User: The target is a type II toxin-antitoxin system YafQ family toxin from Gammaproteobacteria.

Target sequence: MKNKLRILKPSNQFKRDLKKYLTETISSDYLVVMSCLLKDEIIPEKYRDHALTGDLKGCRDCHIKPDLVLIYRDTGERIELLRLGSHSELF

Starting minibinder: HRRRRSRRRRRRIRAILRLLRRIFRPRKSIARELVKENGGSAEAYKELLEIIEKLFQFIIEIFLEEVEDDEDEDDEEEEEEDDD

Predicted structure:
Amino acid sequence: MKNKLRILKPSNQFKRDLKKYLTETISSDYLVVMSCLLKDEIIPEKYRDHALTGDLKGCRDCHIKPDLVLIYRDTGERIELLRLGSHSELF
Amino acid sequence: HRRRRSRRRRRRIRAILRLLRRIFRPRKSIARELVKENGGSAEAYKELLEIIEKLFQFIIEIFLEEVEDDEDEDDEEEEEEDDD
């Protein structure tokens, strides 16, 4: 099963976002969401994972916390981490 | 001449280590709790721990990448001066 782990590819902006939110990111919620992404498993519904539309078509939105949003793109073997922040900052 | 730049690098490294200590604390505790709640199979624990370690390394690499950009060196003697 270890052959199924996907690669996390952070954008430069995601790296900056992560540093800003590090203490809020390192939580059980973060670990669960990132674990699901790595294993290609369904993210629990409480995190409201869903596809985005419009200018962000092809990306997904996941609420690690009510106001801590992860924007990412799933390309199959790779998860492209694009942004991390509050809903108002990202949208 | 590595004294001044070494002091700045050392402060930066200490800040990163403090953040990593916060990361270490919750992830190992979380892994133990999850395995304990789920019946404690060795395979489940190993898989969960591997995933947590990959996520931890992912964060470390992001922070180290920033440090390398800031220093643009790596002689690994000690905190040596770097003005590139």

Advisor: Every structure and binding outcome here is predicted from modeled complexes, not measured.

User: With the starting binder as the template, do I30->L, I62->L and E65->D weaken or strengthen its grip?

Advisor: They are predicted to weaken it. In the template, I30 rests on target S28 and L31, I62 on target P10 and K15, and E65 forms a salt bridge with that lysine. The new design has no reliable pose, so its contacts cannot explain the loss.

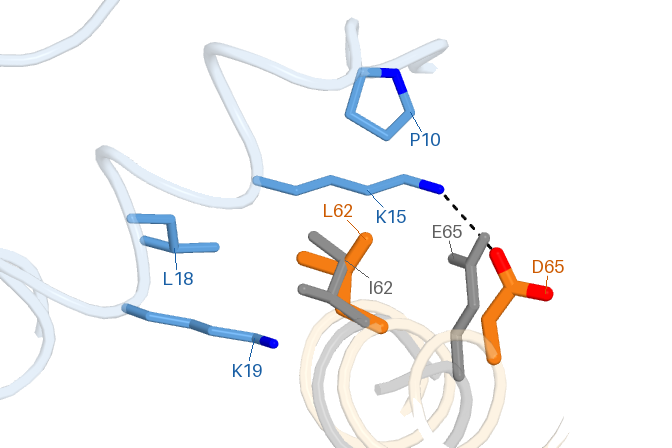
I62->L and E65->D near target P10, K15 and K19, with old side chains gray, new ones orange and target residues blue. Here and below, any dashes link polar atoms that lie close in one sampled model; the discussion ignores those that don't recur across predictions.

User: I'm thinking about I51->H, K54->M and F63->R. Worth it?

Advisor: Probably not; binding is predicted to fall. I51 originally meets target S35 and K39, K54 meets L5, and F63 meets K19 and L22. Arginine beside target K19 could be repelled, but the placement is again too uncertain to tell.

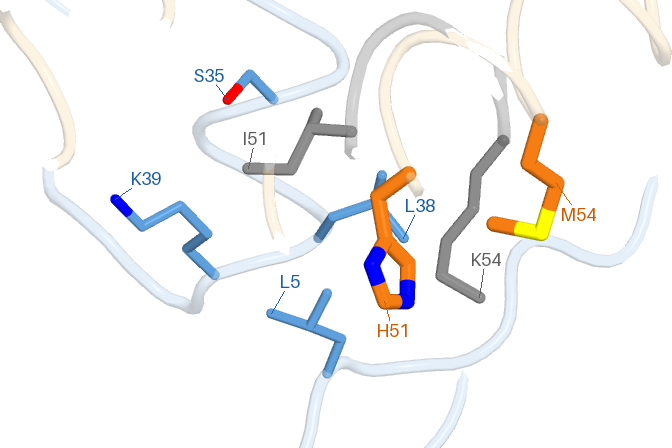
I51->H and K54->M near target L5, S35, L38 and K39.

User: If we swap in R27->L and I59->Q, does the binder hold on differently?

Advisor: Yes, it is predicted to hold on better, and this becomes the template. R27 has no stable contact, whereas leucine reaches target I26. On the second helix, I59 only grazes the target, while glutamine lies against target L18 and hydrogen-bonds to Y30. Either replacement could be responsible.

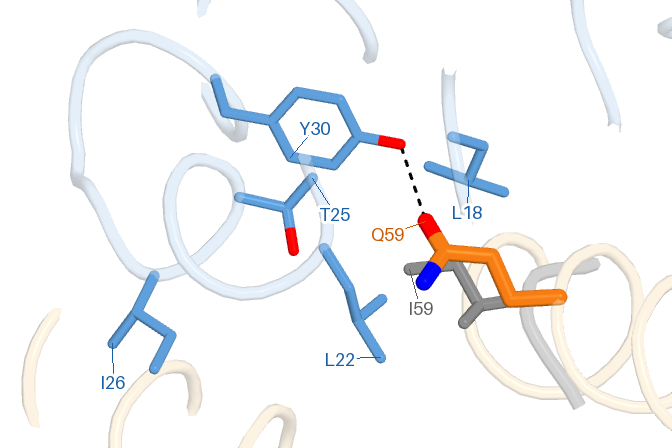
I59->Q among target L18, L22, I26 and Y30.

User: Is a design with I23->M, I30->V and A31->S worth pursuing?

Advisor: No, its predicted binding is worse. M23 still touches target L22 and I26, but the smaller V30 keeps target S28 and loses S27. S31 gives up alanine's faint contact with target L31. Thinner packing along the first helix may be the cost.

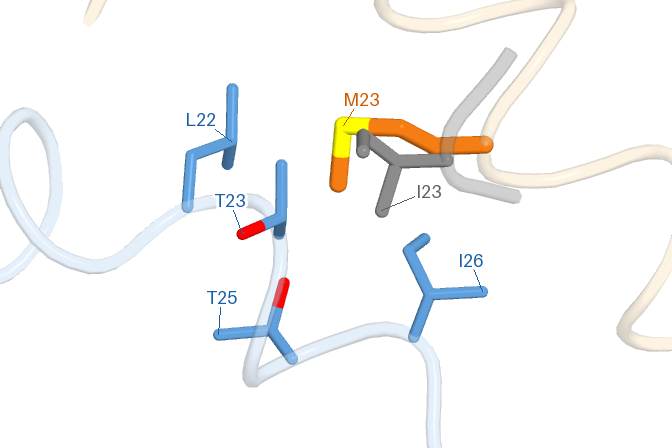
I23->M beside target L22 and I26.

User: Do E47->Q, L48->V and I52->L loosen or tighten the grip?

Advisor: They loosen it in the prediction. Neutral Q47 loses the salt bridge to target K39, V48 loses a light touch on target S35, and L52 leaves target L31. Other contacts fade too, including the bridge from binder E66 to target K19, so no single cause stands out.

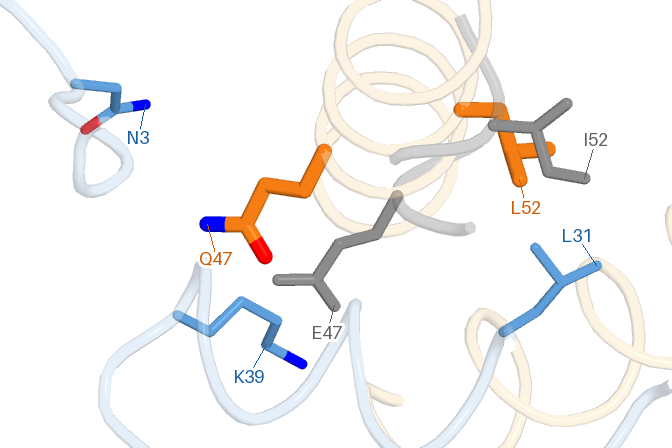
E47->Q and I52->L with target N3, L31 and K39.

User: What about E47->D, K54->R and E66->D? Worth it?

Advisor: Probably, yes. A gain is predicted, making this the template. R54 lies on target L5 and L38 as lysine does, D66 keeps the bridge to target K19, and binder E50 now meets L5. The shorter D47 loses its bridge to target K39, which therefore seems dispensable.

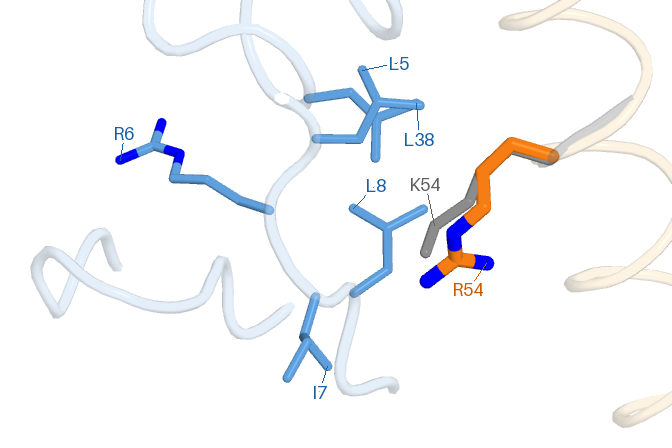
K54->R near target L5, L8 and L38.

User: Does swapping in L55->I and F63->L change the hold?

Advisor: Yes, the binder is expected to lose some hold, so the template stays. I55 adds target L38 to leucine's contact with M34. However, L63 keeps only target L22, losing K19, and binder L20 slips off L22. These contacts don't settle which replacement matters.

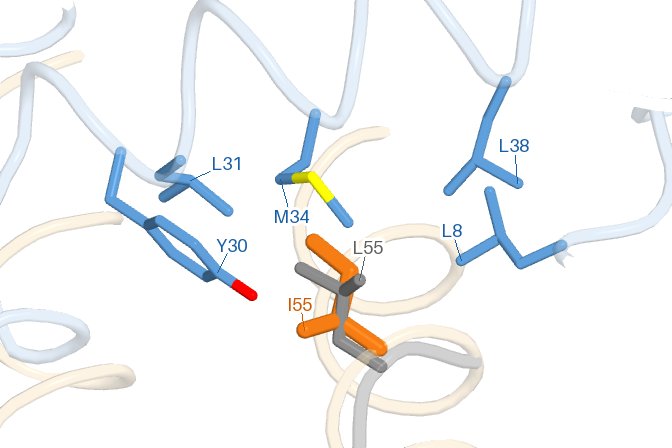
L55->I among target Y30, L31, M34 and L38.

User: Is the design with P26->H and I52->V worth pursuing?

Advisor: Yes, it is predicted to bind better and becomes the template. H26 rests on target I26 and V52 on target L31, just as their predecessors do, so the contacts leave the gain unexplained.

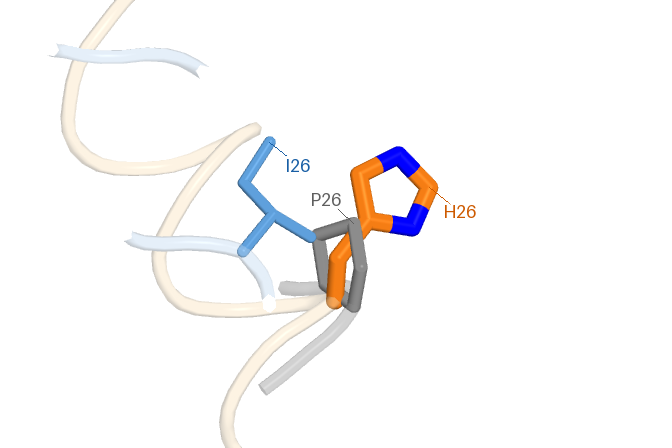
P26->H beside target I26.

User: Do I51->V, L55->I and D66->N weaken or strengthen the grip?

Advisor: They strengthen the modeled grip, and all three enter the template. V51 keeps target L5 and S35 but releases L38 and K39. I55 holds target M34 and trades L38 for Y30, while N66 gives up the bridge to target K19. Binder I62 gains target F14, so the helix may sit better against the nonpolar surface. L55->I now appears in both a loss and a gain, suggesting that its companions matter.

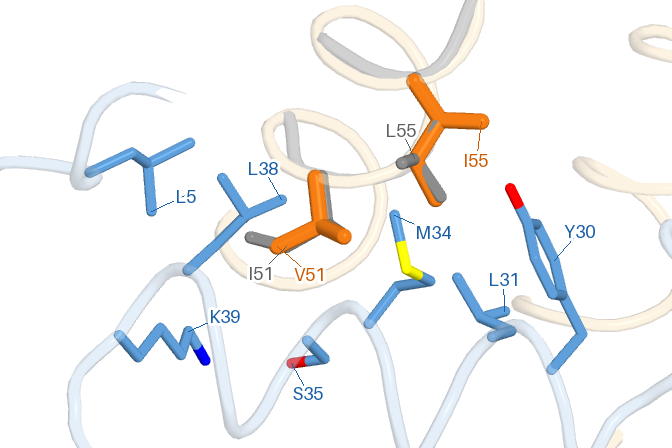
I51->V and L55->I near target L5, Y30, M34 and S35.

User: I'm considering K36->D and D70->E. Worth it?

Advisor: Not for binding; no real change is expected, and the template stands. Neither position has a lasting target contact before or after, which probably explains why even a charge reversal is tolerated.

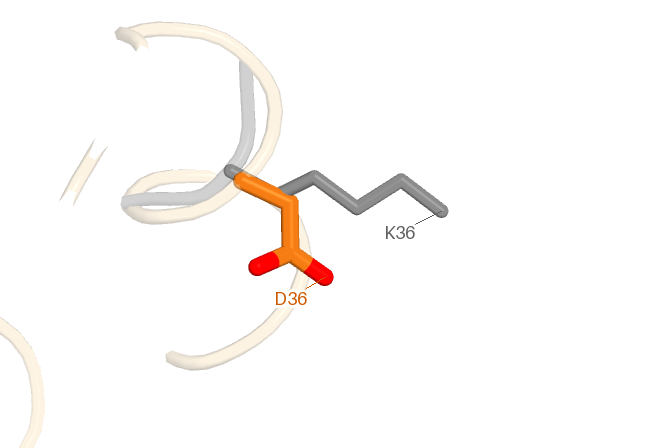
K36->D, with no target residue close enough to show.

User: If we swap in L20->A and V51->A, does it hold on differently?

Advisor: Yes, the predicted hold is far weaker. A20 no longer reaches target L22, and A51 keeps target S35 but loses L5. Binder L48 and I55 also lose target L31 and Y30, respectively, although the first helix gains contacts around target L31 and V32. Alanine is probably too small to fill one or both sites.

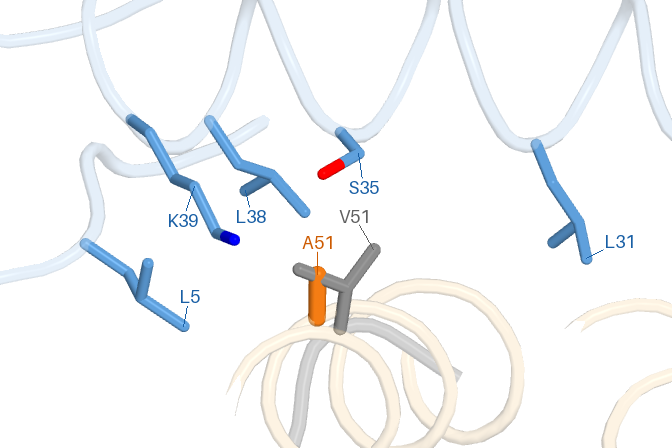
V51->A near target L5, S35 and L38.

User: Is a design with I62->T, F63->L and D69->L worth pursuing?

Advisor: Not for binding, which is predicted to be about the same, so the template stays. T62 keeps target K15 and L18 but loses P10 and F14. L63 matches phenylalanine's contacts with target L18, K19 and L22. Position 69 goes from no contact to brushing target K15, and binder N66 gains a hydrogen bond to that lysine's backbone.

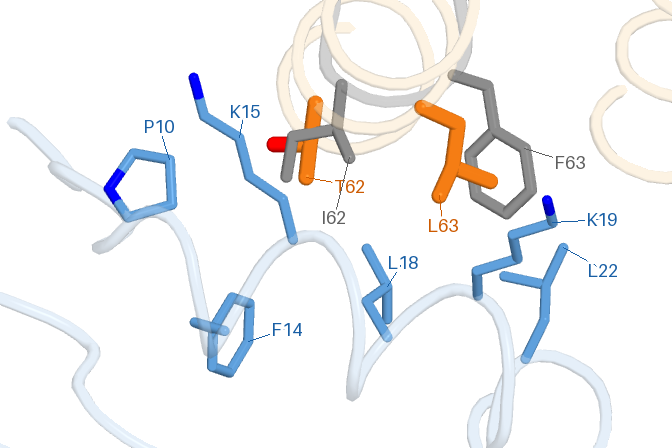
I62->T and F63->L near target P10, F14, K15, L18 and L22.

User: Do I62->T and F63->L alone weaken or strengthen the grip?

Advisor: Neither; the predicted grip is essentially unchanged, and the template remains. Both positions make the same contacts as in the previous design, but N66 gains no hydrogen bond. That bond and D69->L therefore seem to add little.

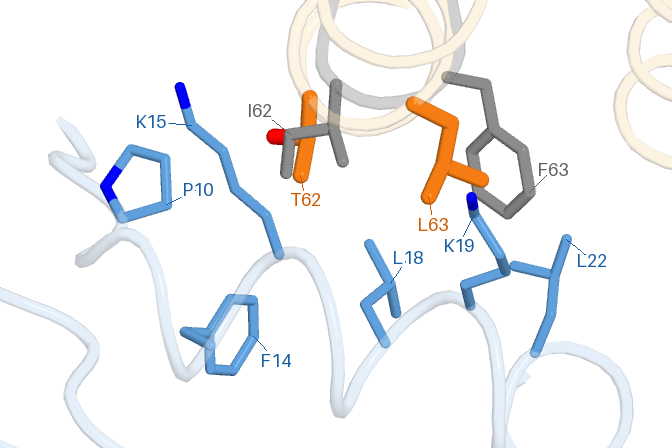
I62->T and F63->L beside target K15, L18, K19 and L22.

User: How about L34->I and F58->W? Worth it?

Advisor: Probably not; weaker binding is predicted. Binder I34 keeps target S28 but drops L31. W58 retains phenylalanine's contacts with target L8, P10, F14 and L81 and adds M34, while binder I62 loses F14. The larger ring may displace its neighbor, though the loss at position 34 could matter as much.

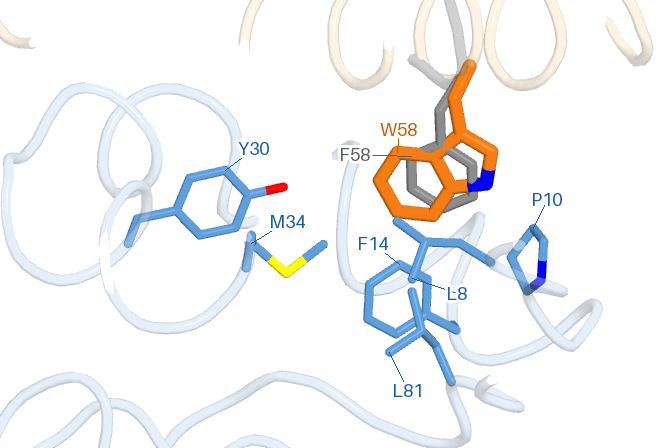
F58->W among target L8, P10, F14, M34 and L81.

User: Does swapping in I23->A, L48->E and E50->A change the hold?

Advisor: Yes, the modeled hold weakens. A23 keeps target I26 but loses L22, and A50 largely withdraws from target L5. E48 exchanges packing on target L31 for a hydrogen bond to S35 and a salt bridge to K39. Those exposed polar links apparently cannot repay the lost packing.

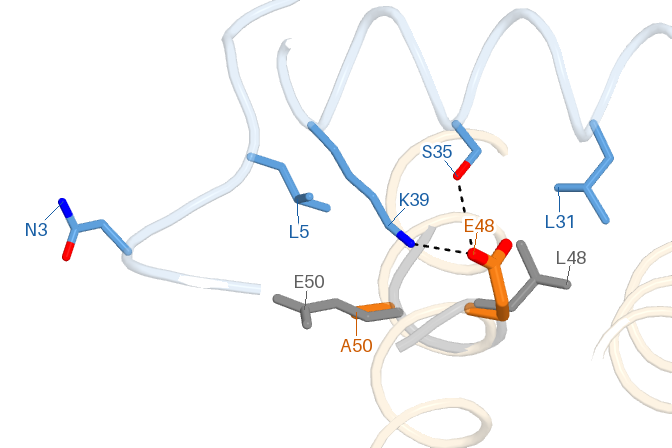
L48->E and E50->A near target L5, L31, S35 and K39.

User: Is the design with E50->D and E65->L worth pursuing?

Advisor: No, it is predicted to bind worse. The shorter D50 only skims target L5, where glutamate lies against it. L65 cannot form the salt bridge to target K15 and hardly reaches it. Either loss could contribute, despite binder N66 settling against target K19.

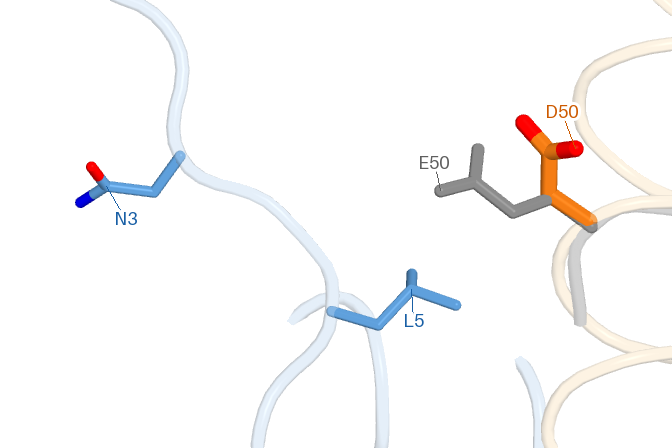
E50->D near target N3 and L5.

User: Which design is best overall?

Advisor: The template carrying P26->H, R27->L, E47->D, I51->V, I52->V, K54->R, L55->I, I59->Q and E66->N. It is predicted to bind far better than the start, with a confidently modeled interface.

Final sequence: HRRRRSRRRRRRIRAILRLLRRIFRHLKSIARELVKENGGSAEAYKDLLEVVERIFQFQIEIFLENVEDDEDEDDEEEEEEDDD

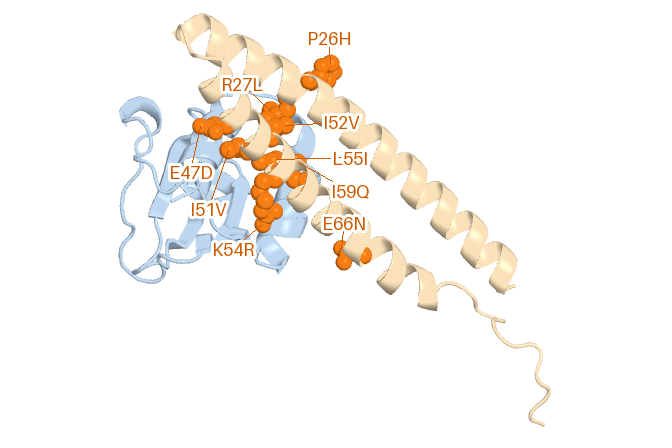
The final complex, with the target pale blue, the binder pale orange and side chains that differ from the start as orange spheres.

User: What does this target want from a binder?

Advisor: The predictions favor broad, mostly nonpolar packing from two helices, though grouped replacements leave individual contributions uncertain. On the binder's first helix, L19, L20 and I23 cover target L22, while H26, I30 and L34 follow the target from I26 to L31.

On the second helix, L48 and V52 supply aliphatic contact with target L31. V51 and the long side chains of E50 and R54 cover target L5, and I55 meets target Y30 and M34. Aromatic F58 sits among target L8, P10, F14 and L81. I62 and F63 cover the target helix from F14 to L22, although threonine and leucine together are tolerated there.

The favored polar partners are Q59 for target Y30 and E65 for target K15, while salt bridges to target K19 and K39 appear optional. The predictions argue against trimming packing residues to alanine, trading nonpolar contact for exposed charge pairs, or assuming that a larger ring at position 58 will help.